# Design review: a nanobody against a halobacterial MoaD/ThiS family protein

A tryptophan in a surface loop was the landmark of this site on the target, a MoaD/ThiS family protein from Halobacteria. Beside it lay a helix bearing acidic side chains, and beyond the helix ran the edge of a strand. All structures described here were computed, and the binding outcomes were predicted from them rather than measured.

Target sequence: MVGHQTQNHFGRTATSRRGRRLQTMEVHFDFFGPMRDAVGRKRVTRTFDGTTTVDAALESLCVAFDGLTDHLRDDDGGWTRQVTVTVDGTNVRQLDGYGTTLSDGDVVRLAPPVVGG

Starting nanobody: EVQLVESGGGLVQPGGSLRLSCAASGFTFSNSFMAWYRQAPGKGRELVAGIVNNGQTFYADSVKGRFTISRDNAKNTLYLQMNSLRPEDTAVYYCAARRLGTGGGEGSPMYWGQGTLVTVSS

Numbering was sequential along each chain, with no antibody scheme. In the starting model, the binder's CDR2 met the target's strand at T47 to D49, while binder F33, L47 and F58 rested on the helix. In CDR3, binder R98 formed salt bridges with target D55 and E59 and lay against the tryptophan, W79. Each round was compared with the parent sequence, meaning the best design up to that point.

## CDR3 and the strand edge

In round 1, the CDR3 substitution G101A made the modelled binder stickier toward the target. The glycine had offered only a backbone hydrogen bond to target D55. Alanine kept that bond and also settled against target D55 and Y98. Farther along the loop, binder G103 and G105 gained backbone hydrogen bonds to target G99 and Y98, and binder E106 reached target W79. The added methyl group probably filled a small space and steadied a glycine-rich loop. G101A was carried forward.

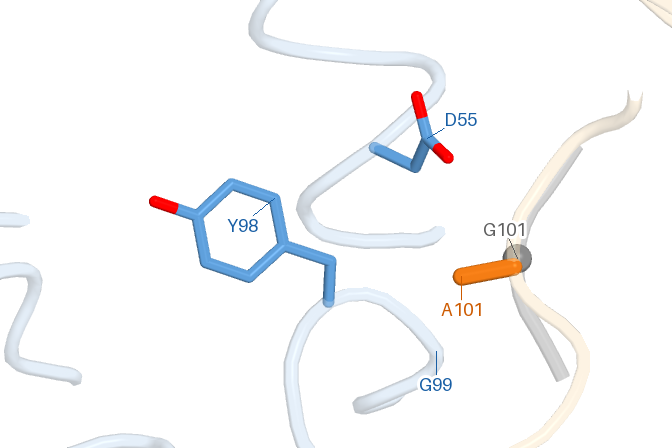
G101A is shown with the old side chain in gray, the new one in orange, and target D55, Y98 and G99 in blue. The close-ups each come from a single predicted structure, whose polar contacts are dashed; the description keeps to bonds found in a majority of the models.

With N54Y and M110V in round 2, predicted binding weakened sharply. In CDR2, N54 had hydrogen-bonded to the backbone of target D49 and T51, whereas tyrosine only grazed T51. Neighbouring binder Q56 also lost its bonds to target T47 and D49. In CDR3, valine preserved methionine's backbone bond to target D76 and its contact with G77. The lost contacts suggested that the bulky ring had disturbed the strand edge, though this round could not separate the substitutions. Neither was kept.

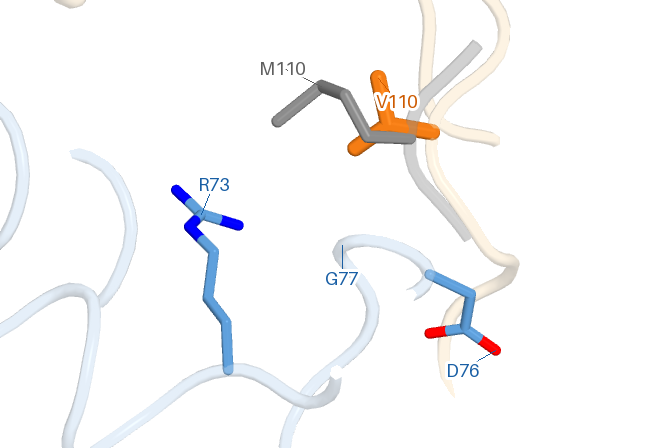
M110V is shown with target R73, D76 and G77.

Round 3 combined T57A and G107S, and this variant was predicted to bind more tightly than the parent sequence. Binder position 57 made no lasting contact in either form. G107 had merely brushed target D55, but serine hydrogen-bonded to the backbone of target W79 and fitted against G78, W79 and Y98. Binder L100 gained contact with target A56, while the bonds from binder N54 and G103 to target T51 and G99 disappeared, as did binder E106's contact with W79. A small polar residue plausibly suited the exposed loop backbone, but the credit belonged to the pair. Both were carried forward.

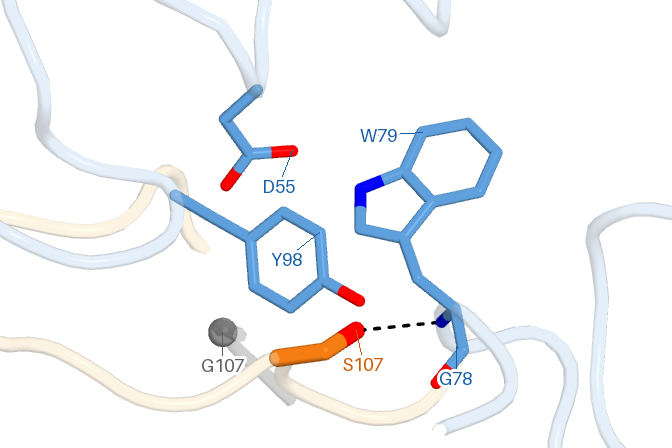
G107S is shown with target D55, G78, W79 and Y98.

Round 4 put V52I and G104K in the binder: likely a better binder than the parent sequence, by prediction. Isoleucine sat on target A56 as valine had. Lysine retained glycine's backbone bond to target D96 and added packing against that residue, although binder G105 lost its bond to target Y98. A slightly larger hydrophobic group and a positive charge near an acidic surface could each have helped, but no salt bridge to D96 appeared and neither substitution was tested alone. Both were kept.

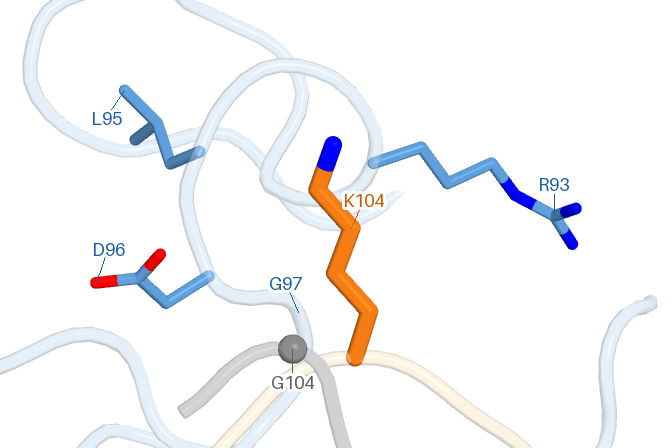
G104K is shown with target R93, L95, D96 and G97.

## The helix face and its flanks

In round 5, F33L in CDR1 left the modelled binder less sticky toward the target. Phenylalanine had spanned target E59 and V63, a helical turn apart, and leucine reached only E59. Binder K104 also lost its backbone bond to target D96, and binder E106 lost a salt bridge to target R81. The broad ring probably covered the helix in a way that the shorter, branched side chain could not. F33 stayed.

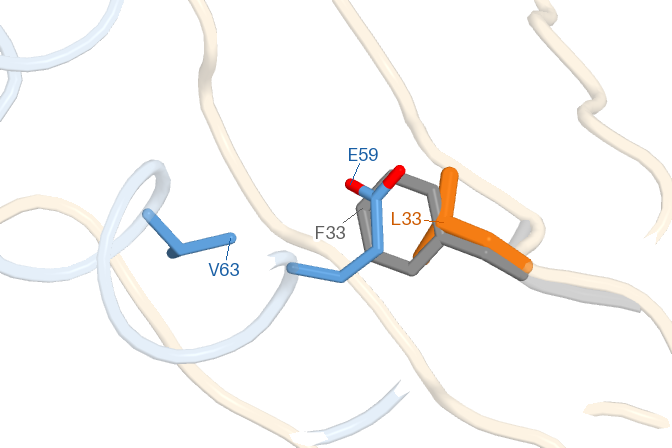
F33L is shown with target E59 and V63.

With G50S and S108R in round 6, computed binding weakened. Binder G50 had skimmed target V63, and serine added only a faint touch on E59. Binder position 108 remained at the fringe of target G78. The losses came elsewhere, as binder F33 left target V63 and binder K104 lost its bond to target D96. Contacts at the substituted positions did not explain the result, and the pair was dropped.

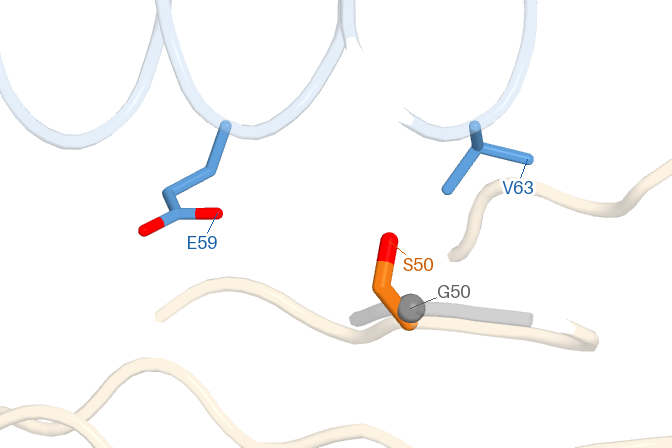
The binder's G50S is shown with target E59 and V63.

The round 7 variant, carrying F33L and N54Y, was expected to bind far less tightly than the parent sequence. Leucine again missed target V63. Tyrosine gave up asparagine's bond to the backbone of target D49, and binder Q56 again lost its hold on target T47 and D49. Because F33L alone had cost less, N54Y appeared to add harm of its own, probably by displacing the amides that bonded to the strand. The parent sequence stood.

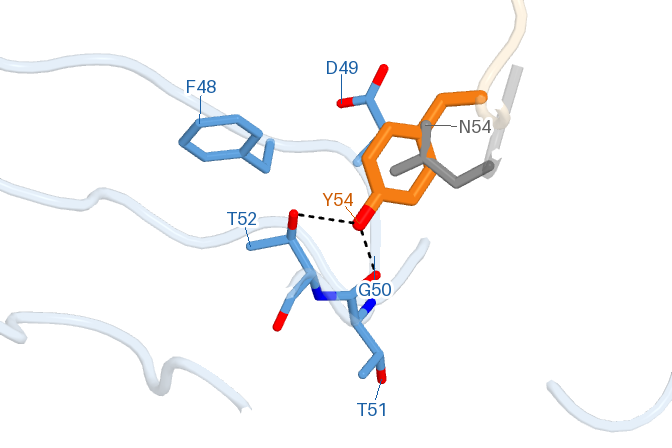
N54Y is shown with the target stretch from F48 to T52.

Round 8 placed G50A and S107M in the binder: likely a poorer binder than the parent sequence, according to the prediction. Alanine, like glycine, hardly met target V63. Methionine lay against target G78, W79 and Y98 but lacked serine's hydrogen bond to the W79 backbone. Binder K104 gained contact with target L95, while binder F33 lost target V63 and binder E106 lost its salt bridge to target R81. The missing hydroxyl may have mattered, as may crowding at binder position 50. Neither substitution was retained.

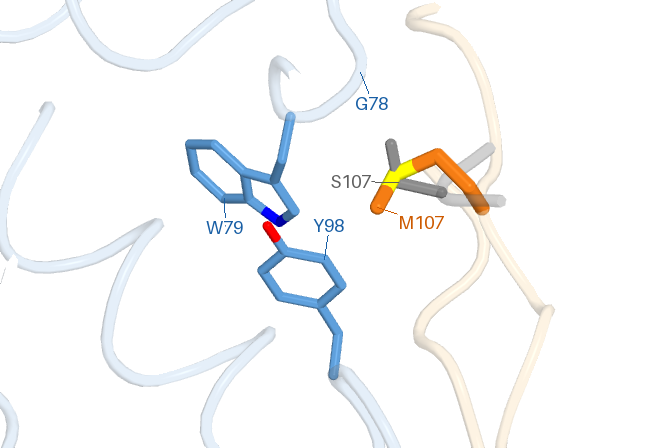
S107M is shown with target G78, W79 and Y98.

In round 9, Y59H made the modelled binder no more or less sticky toward the target. Tyrosine and histidine each had only glancing contact with target V63, so this CDR2 side chain probably contributed little to the interface. The tyrosine was left in place.

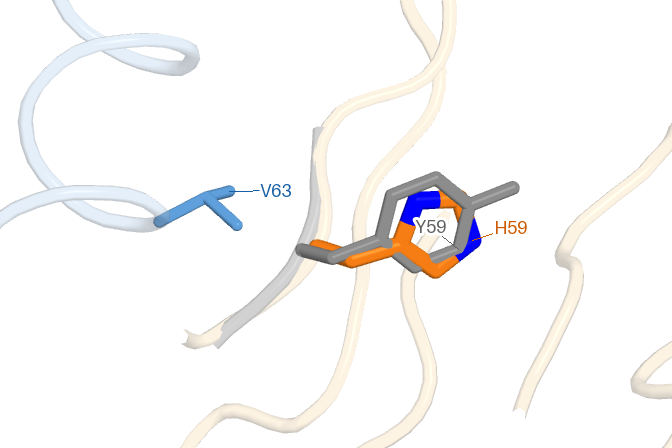
The binder's Y59H is shown with target V63.

With F58W and A101F in round 10, predicted binding declined. Binder F58 had nestled among target R46, F48, S60 and V63, and tryptophan kept all but R46. At binder position 101, phenylalanine lost alanine's backbone bond to target D55 and its close fit against D55 and Y98, only skirting T53, D55 and G99. Binder K104's bond to target D96 went too. The ring seemed too large for the space that alanine had occupied, although F58W may have shared the cost. Both were set aside.

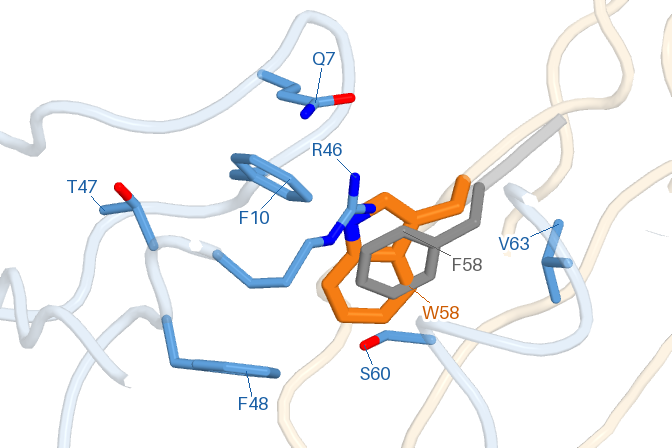
F58W is shown with target residues including R46, F48, S60 and V63.

## The acidic patch and its surroundings

The round 11 variant, G50N with R98G, was predicted to bind far less tightly than the parent sequence. Binder G50 had scarcely reached target V63, whereas R98 had paired with target D55 and E59 and leaned on W79, despite the like charge of target R73 nearby. Glycine could supply neither the charge nor the reach. The variant could not be placed reliably on the target, so this explanation rested on the parent's contacts. Neither substitution was kept.

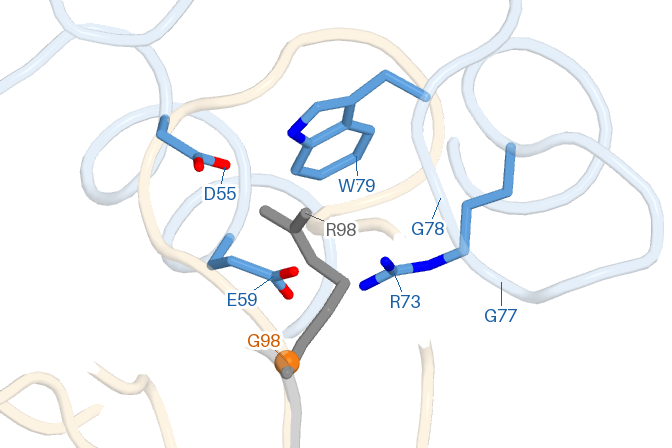
R98G is shown with the variant laid onto the parent's pose, near target D55, E59, R73 and W79.

Round 12 introduced F33R and A101H: likely a much poorer binder than the parent sequence, as computed. The pair replaced the ring over target E59 and V63 and enlarged the small residue beside target D55 and Y98. Arginine might have seemed a natural partner for E59, but no dependable binding arrangement emerged, leaving the new contacts and each substitution's share unknown. The parent sequence was unchanged.

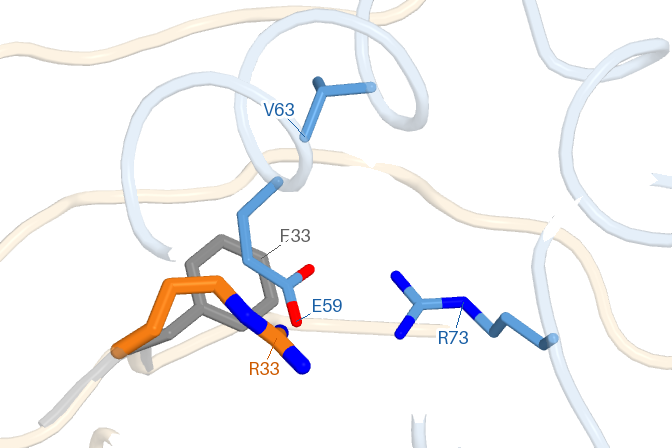
F33R is shown with the variant laid onto the parent's pose, near target E59, V63 and R73.

In round 13, Q56F and M110L rendered the modelled binder much less sticky toward the target. Glutamine had hydrogen-bonded to the backbone of target T47 and D49 and rested against F48 and D49. Phenylalanine, with no polar side-chain group, only brushed T47. Leucine kept methionine's contacts with target D76 and G77 and added R73, while binder E106 lost its salt bridge to target R81. Losing the strand bonds was the likelier cause, though it was not isolated. The pair was dropped.

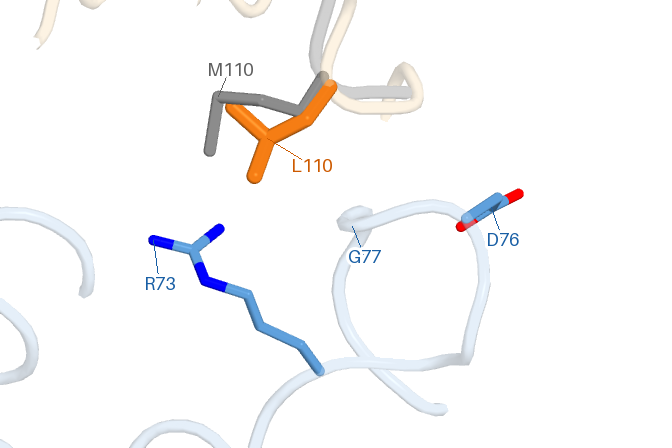
M110L is shown with target R73, D76 and G77.

With F33K alone in round 14, predicted binding fell steeply. Phenylalanine had covered target E59 and V63, and the lysine variant found no well-defined position on the target. Together with the leucine and arginine variants, this suggested that the spot favored a flat hydrophobic surface over a flexible positive charge, even beside a glutamate. F33 was retained.

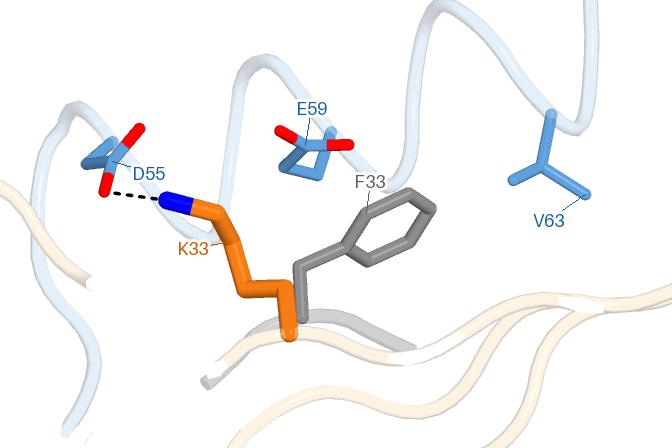
F33K is shown with target D55, E59 and V63.

The round 15 variant, I52M with G103H, was expected to bind less tightly than the parent sequence. Methionine exchanged isoleucine's contact with target A56 for one with F48. Binder G103 had passed lightly along target D96 to G99, and histidine grazed only D96. Binder F33 and K104 lost their packing against target V63 and D96. Either new side chain could have shifted the fit, and neither was carried forward.

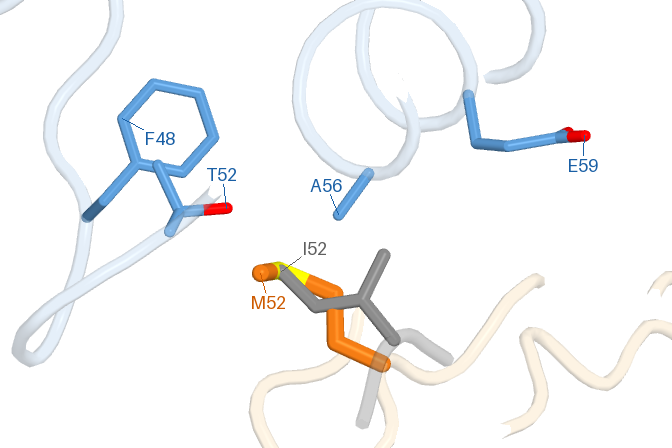
I52M is shown with target F48, T52, A56 and E59.

Round 16 put R98G and A101L in the binder: likely a far poorer binder than the parent sequence, by prediction. Both original residues had engaged target D55, arginine through its charge and alanine through a backbone bond and close packing. The model gave no trustworthy placement from which to read new contacts. Removing the arginine may have been enough, so the effect of leucine stayed unresolved. Both substitutions were discarded.

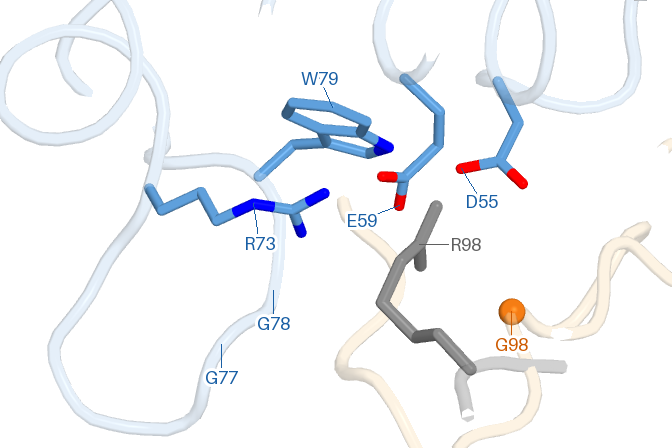
R98G is shown with target D55, E59, R73, G77, G78 and W79.

In round 17, R98L alone made the modelled binder far less sticky toward the target. Leucine offered hydrophobic bulk that might have suited target W79, but it could not replace the salt bridges to D55 and E59, and its complex was too uncertain to interpret. Consistent with both R98G variants, this pointed to a need for arginine's charge and length. R98 stayed.

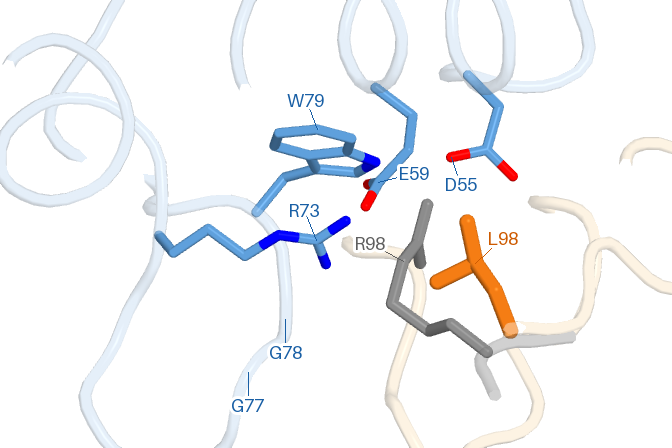
R98L is shown with target D55, E59, R73 and W79.

## The whole interface

The best design was the round 4 sequence, carrying V52I, T57A, G101A, G104K and G107S. Its predicted binding ranked far above that of the start, and its interface was modelled with confidence.

Final sequence: EVQLVESGGGLVQPGGSLRLSCAASGFTFSNSFMAWYRQAPGKGRELVAGIINNGQAFYADSVKGRFTISRDNAKNTLYLQMNSLRPEDTAVYYCAARRLATGKGESSPMYWGQGTLVTVSS

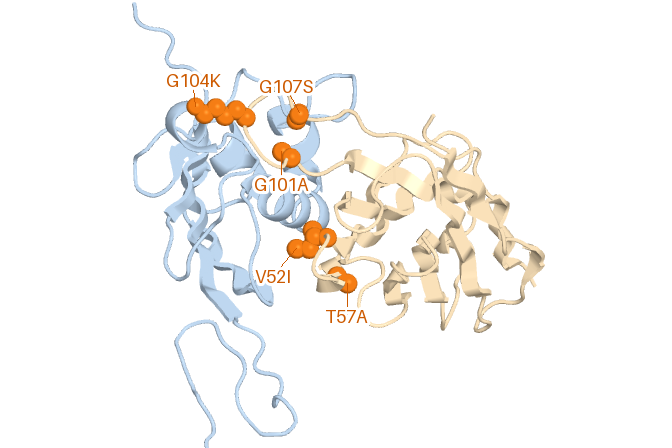
The final complex is shown with the target in pale blue, the binder in pale orange, and side chains that differ from the start as orange spheres.

The predictions favored a binder with arginine at 98 to pair with target D55 and E59 beside W79, phenylalanine at 33 to cover target E59 and V63, and alanine at 101 to fit against target D55 and Y98. Single substitutions supported each of these choices. Along the target's strand, the models preferred the amides of binder N54 and Q56, which bonded to the backbone.

On the weaker evidence of paired substitutions, the predictions also favored binder I52 over target A56, binder F58 between strand and helix, binder K104 beside target D96, and the small hydroxyl-bearing S107 at the backbone of target W79. Binder position 59 tolerated histidine, and position 110 kept its backbone bond with each side chain tried. The binder changes to avoid were removing the charge at 98, placing leucine or a positive residue at 33, and putting aromatic rings at 54 or 56. Variants with anything larger than alanine at 101, or than glycine at 50, also ranked lower, though always alongside another substitution.